Side-chain substitutions in a minibinder against RadC

The site considered here, on the DNA repair protein RadC from Myxococcota, is a largely helical surface where nonpolar side chains lie among arginines. A binder has to cover the nonpolar groups while leaving the charged ones access to water or to polar partners. All structures and outcomes below are computational predictions, assessed where the two proteins meet, and none is measured.

Target sequence: MAATRRQHFEGPRERLAHRGAGSLSDAELVAILCGTGTTREPVEVLAVRLLDRAGGLAGLERATVAELSQLAGVGPGKASRLVAAIELGRRALGTPIRRGEALGSSEAVDRALRPRLARAPVERFIALGLDARNRPIAEFVVSKGGRSSCPVEPADVFRELVRVSASAVIFVHNHPSGEPSPSLDDARLTERLRAAGVLLGVRVLDHVIIADRGYFSFRDAGLLGDEAPRTDEGARAMA

Starting minibinder, 81 residues: SDSEDDRRIRRRARKRLRAYLRRNGITSFSDADENQKFVLKVLYDIIGVNDAGFKADGAPEEDNRIAARVLRQAQEELRRQ

In the starting model, the binder's first helix sets Ile9 against target Val162 and Arg163, and Arg16 and Tyr20 against target Leu199. Its second helix supplies the remaining contacts, from Asn35 to Ile46. Each candidate makes one substitution in the working design, meaning the best design so far, and is compared with it.

1. If Ala13 in the binder's first helix changes to Leu, the complex is predicted to form more readily. Alanine makes no steady contact with the target, whereas leucine reaches target Leu200, and binder Ile46 also gains contact with target Phe158. The longer side chain probably fills unused space over the nonpolar surface. Leu13 is carried forward.

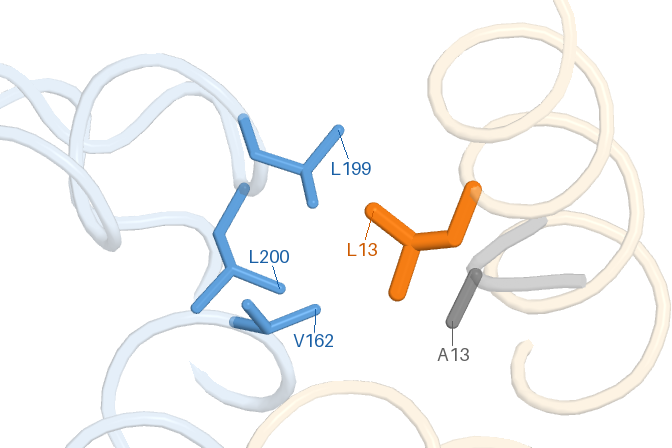
Ala13 to Leu, with the old side chain in gray, the new one in orange, and target Val162, Leu199 and Leu200 in blue. The close-ups each come from a single predicted structure, whose polar contacts are dashed; some don't hold up in repeat predictions, and the text doesn't count them.

2. Following the substitution of Tyr20 to Leu in the first helix, the binder is expected to bind far less tightly. Both residues rest on target Leu199, but the surrounding interface rearranges. Binder Arg16, Asn35 and Val39 lose contacts with target Leu199, Arg192 and Ala195, respectively, while binder Phe38 and Leu43 gain them with target Ala196 and Leu200. The broad ring may help set how the binder sits, and Tyr20 stays.

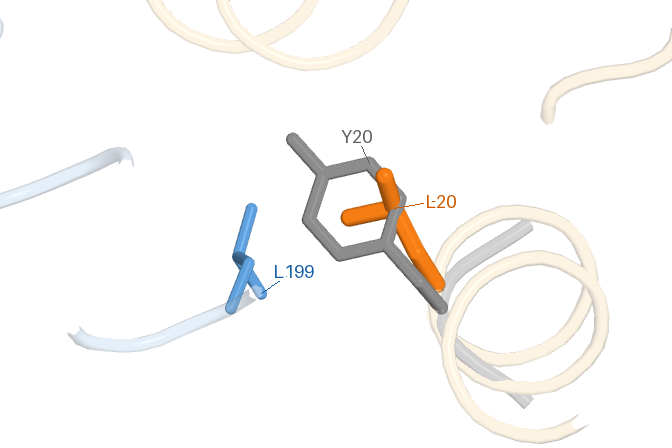
Tyr20 to Leu beside target Leu199, with the old binder laid onto the new pose.

3. For Leu17 to Arg, also in the first helix, the model expects binding to fall sharply. Leucine only grazes target Leu199, yet the arginine variant cannot be placed reliably on the target. A charge may be poorly tolerated beside this nonpolar patch, or it may disturb the binder's own packing. Leu17 is retained.

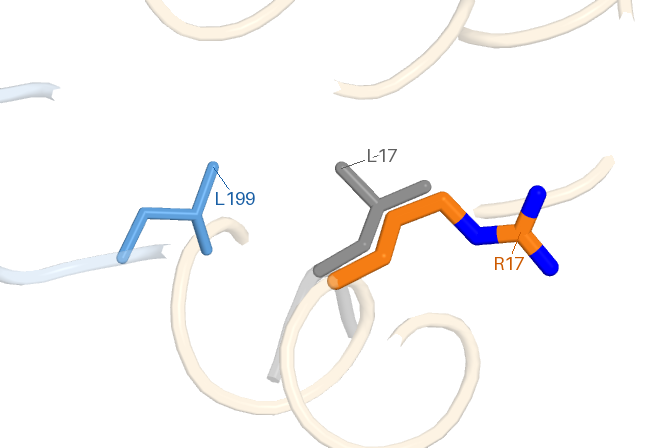
Leu17 to Arg, shown with target Leu199.

4. If Asp45 in the second helix changes to Ser, the complex is predicted to form about as readily. The backbone hydrogen bond to target Arg159 survives, although neither this position nor binder Val42 still lies against target Ala155. The acidic group therefore appears dispensable, but serine offers no advantage and is not adopted.

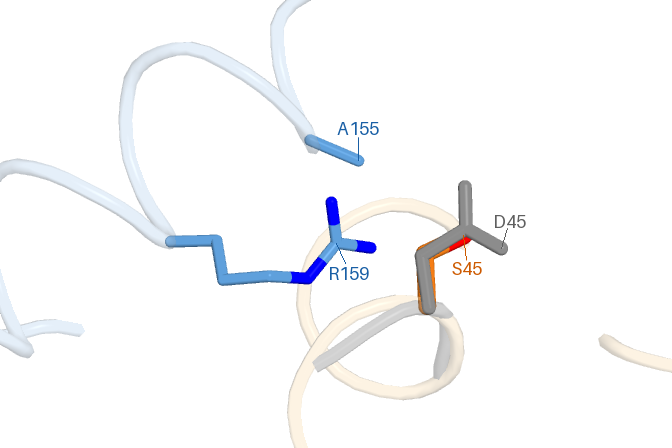
Asp45 to Ser, shown with target Ala155 and Arg159.

5. Following Asp6 to Leu in the first helix, the binder is predicted to bind less tightly. Neither residue holds a steady target contact. Elsewhere, binder Asp45 loses its backbone hydrogen bond to target Arg159, and binder Arg16 gains one to the backbone of target Leu199. These indirect shifts do not clearly explain the decline, and Asp6 stays.

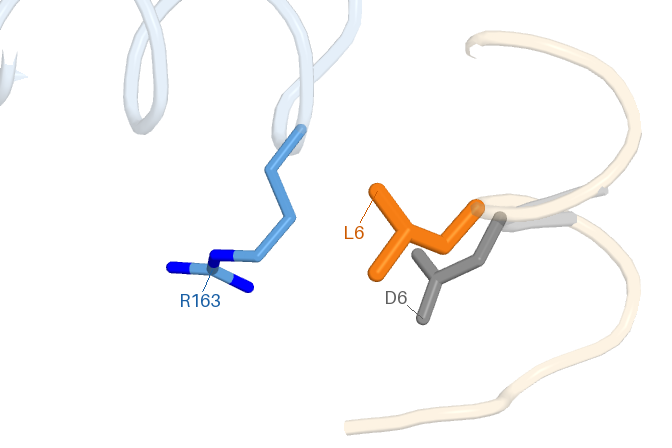
Asp6 to Leu, shown with target Arg163.

6. For Glu34 to Trp in the second helix, the model expects a large fall in binding. Glutamate has only a glancing contact with target Arg192. Tryptophan lies against that arginine, and the hydrogen bond to it from binder Asn35 disappears. The bulky ring may disrupt the arginine's polar surroundings, which also lose a negative charge. The candidate is set aside.

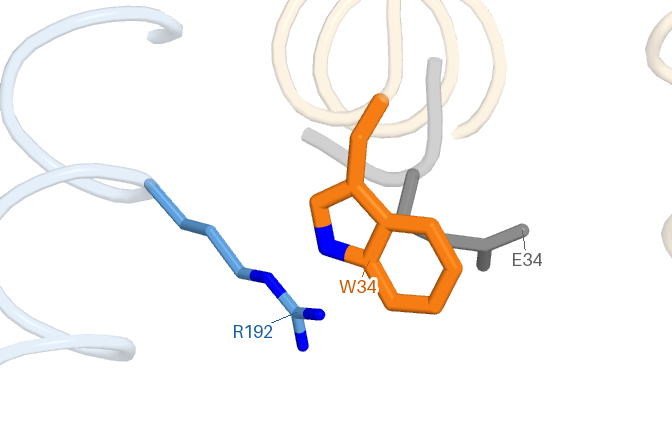
Glu34 to Trp, shown with target Arg192.

7. If the neighboring Asn35 changes to Phe, the complex is predicted to form far less readily. Asparagine hydrogen-bonds to target Arg192, while the phenylalanine variant yields no dependable model of the complex. A large ring with no hydrogen-bonding group plausibly fits this charged edge poorly. Asn35 is kept.

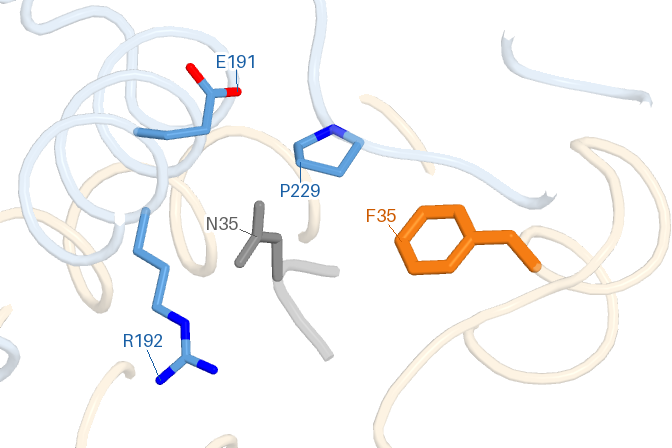
Asn35 to Phe near target Glu191, Arg192 and Pro229, with the variant laid onto the earlier design's pose.

8. Following Asp33 to Met, in the loop before the second helix, the binder is expected to bind much less tightly. Asp33 has no lasting target contact, and the variant's position on the target is uncertain, so contacts give no explanation. Aspartate often caps the start of a helix, and losing such a role is one possibility. The working design is unchanged.

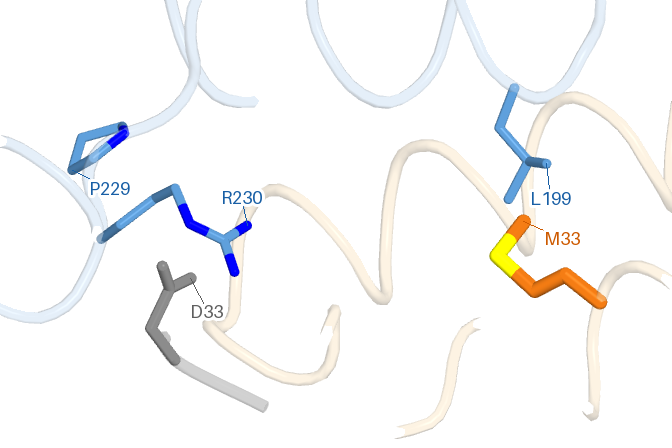
Asp33 to Met with target Leu199, Pro229 and Arg230, the variant laid onto the earlier design's pose.

9. For Asn35 to Asp in the second helix, the model expects binding to fall. The hydrogen bond with target Arg192 becomes a salt bridge, which would ordinarily look favorable. The cost of removing water from the carboxylate, or repulsion from nearby target Glu191, may outweigh it. Together with the phenylalanine result, this suggests that a small, neutral polar residue suits the position, and Asn35 remains.

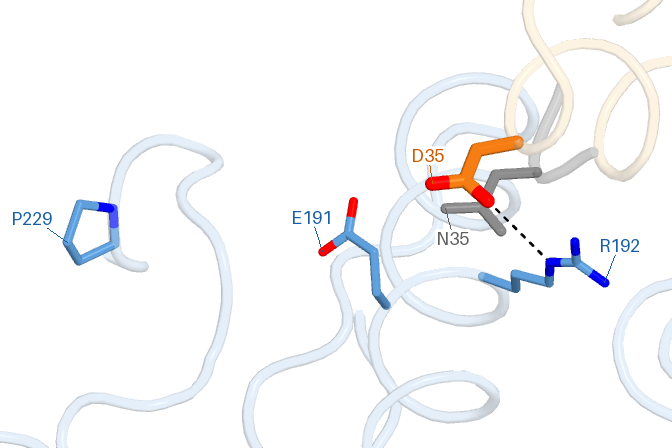
Asn35 to Asp, shown with target Glu191, Arg192 and Pro229.

10. If Val42 in the second helix changes to Tyr, the complex is predicted to form much less readily. Valine sits against target Ala155, and no reliable bound arrangement emerges with tyrosine. There is probably too little room here for a large ring tipped with a hydroxyl. Val42 is retained.

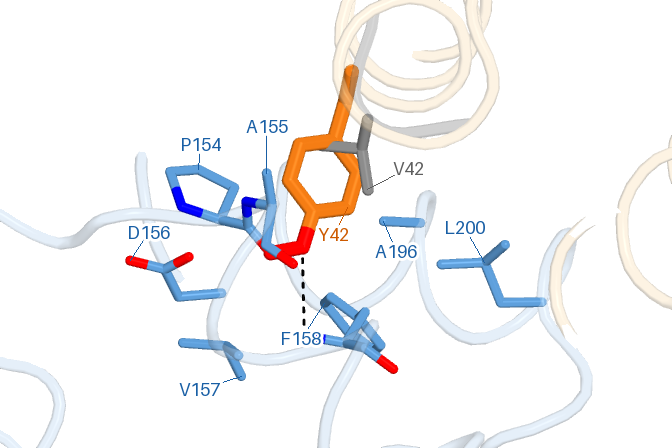
Val42 to Tyr among target residues including Pro154, Ala155, Phe158, Ala196 and Leu200.

11. Following Asp45 to Gln in the second helix, the binder is predicted to bind more tightly. Glutamine keeps both the packing against target Ala155 and the backbone hydrogen bond to target Arg159, so the contacts alone do not account for the gain. Serine also removes the charge but brings no benefit, which suggests an advantage in being both neutral and long enough to reach Ala155. Gln45 joins Leu13 in the working design.

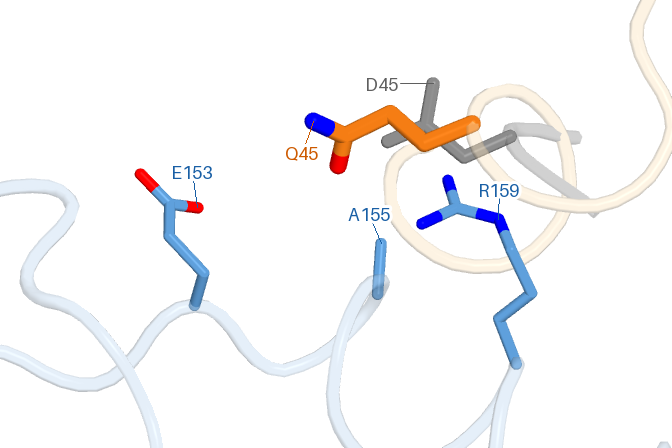
Asp45 to Gln, shown with target Glu153, Ala155 and Arg159.

12. For Ile46 to Gln, one residue further along, the model expects binding to drop steeply. Isoleucine nestles among target Ala155, Phe158, Arg159 and Leu200, whereas the glutamine variant has no well-defined placement. A polar amide is probably costly to bury in this mostly nonpolar setting. Ile46 stays.

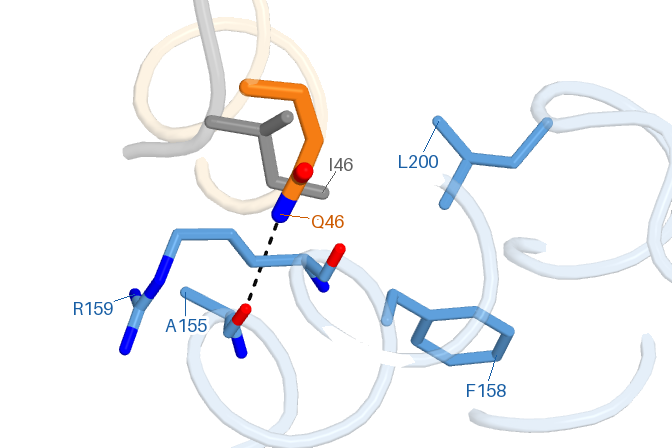
Ile46 to Gln, shown with target Ala155, Phe158, Arg159 and Leu200.

13. If Gly25, in the loop after the first helix, changes to Asn, the complex is predicted to form about as readily. Neither residue steadily engages the target. A salt bridge that binder Asp6 makes with target Arg163 in the current working design is lost, at no evident cost. The substitution is not carried forward.

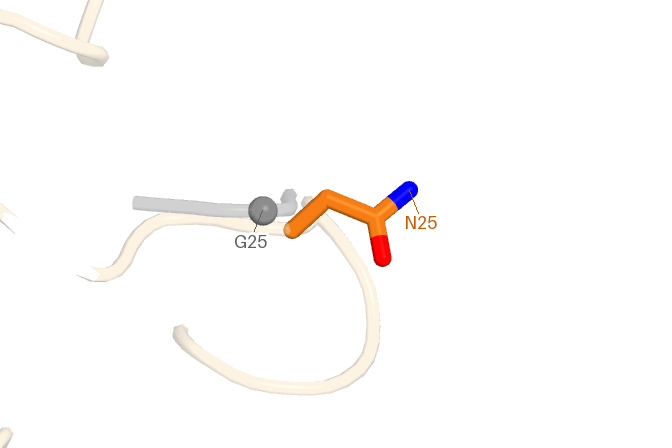
Gly25 to Asn, with no target residue close enough to be drawn.

14. Following Gln75 to Leu in the fourth helix, the binder is expected to bind about as tightly as the working design. The position lies away from the interface, so the added nonpolar group has no target surface to cover. Gln75 is kept.

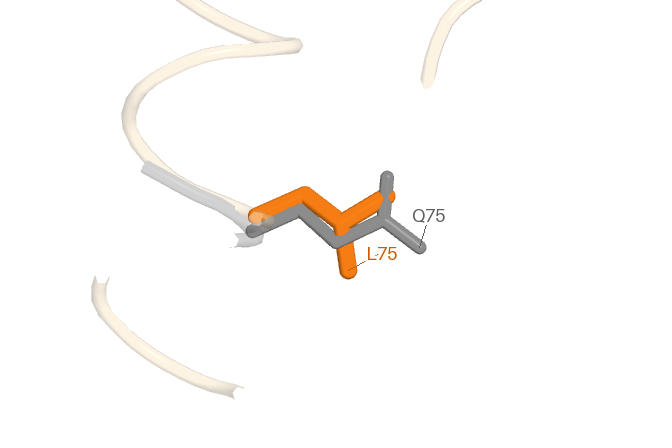
Gln75 to Leu, with no target residue near enough to appear.

15. For Val39 to Ala in the second helix, the model expects binding to rise. Alanine gives up valine's contact with target Ala195 but keeps those with Ala196 and Leu199. Binder Arg16 shifts its packing from target Leu199 to Leu200 and Gly201, binder Leu43 gains contact with target Leu200, and binder Asn35 loses its hydrogen bond to target Arg192. The smaller residue may let the helices settle more snugly on the target. Ala39 is adopted.

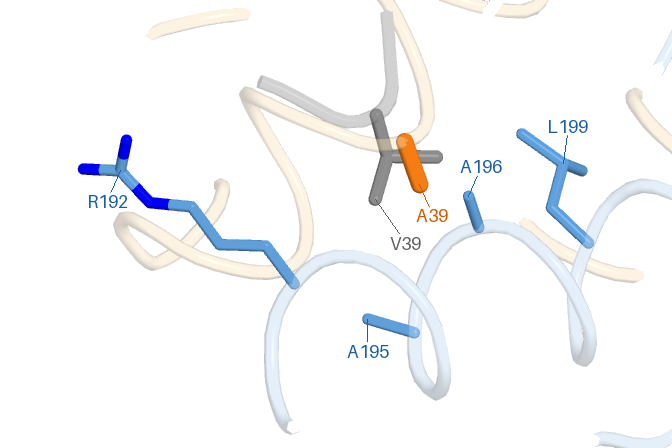
Val39 to Ala, shown with target Arg192, Ala195, Ala196 and Leu199.

The best design overall combines Ala13 to Leu, Val39 to Ala and Asp45 to Gln. It is predicted to bind far better than the starting design, and its interface is modelled with confidence.

Final sequence: SDSEDDRRIRRRLRKRLRAYLRRNGITSFSDADENQKFALKVLYQIIGVNDAGFKADGAPEEDNRIAARVLRQAQEELRRQ

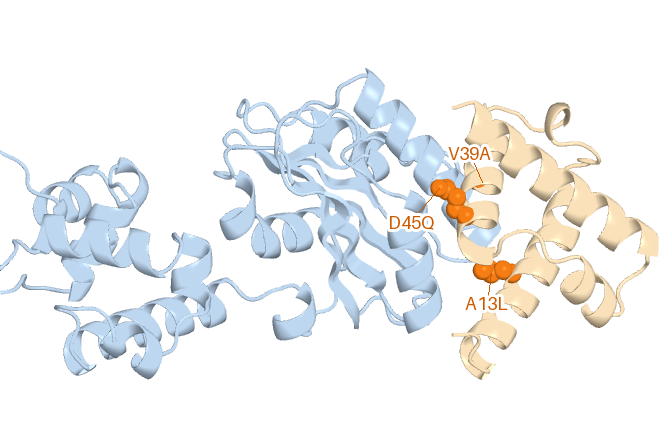
The whole final complex, with the target in pale blue, the binder in pale orange and the side chains that differ from the start as orange spheres.

Against this target, the predictions favor a nonpolar face with carefully sized side chains. On the binder's first helix, Ile9 covers target Val162 and Arg163, Leu13 reaches target Leu200, and aromatic Tyr20 rests on target Leu199, while Arg16 hydrogen-bonds to the target backbone at Val198 and Leu199. On the second helix, Phe38, Leu43 and Ile46 supply nonpolar bulk, with compact residues favored at 39 and 42. At the edges, neutral amides do best among the residues tried, Asn at 35 and Gln at 45, although the Asn35 hydrogen bond itself appears dispensable.

The predictions disfavor large rings at binder positions 34, 35 and 42, arginine at 17, aspartate at 35 and a polar amide at 46. They also disfavor the nonpolar replacements tried for binder Asp6 and Asp33, so a residue with little direct contact is not necessarily free to change.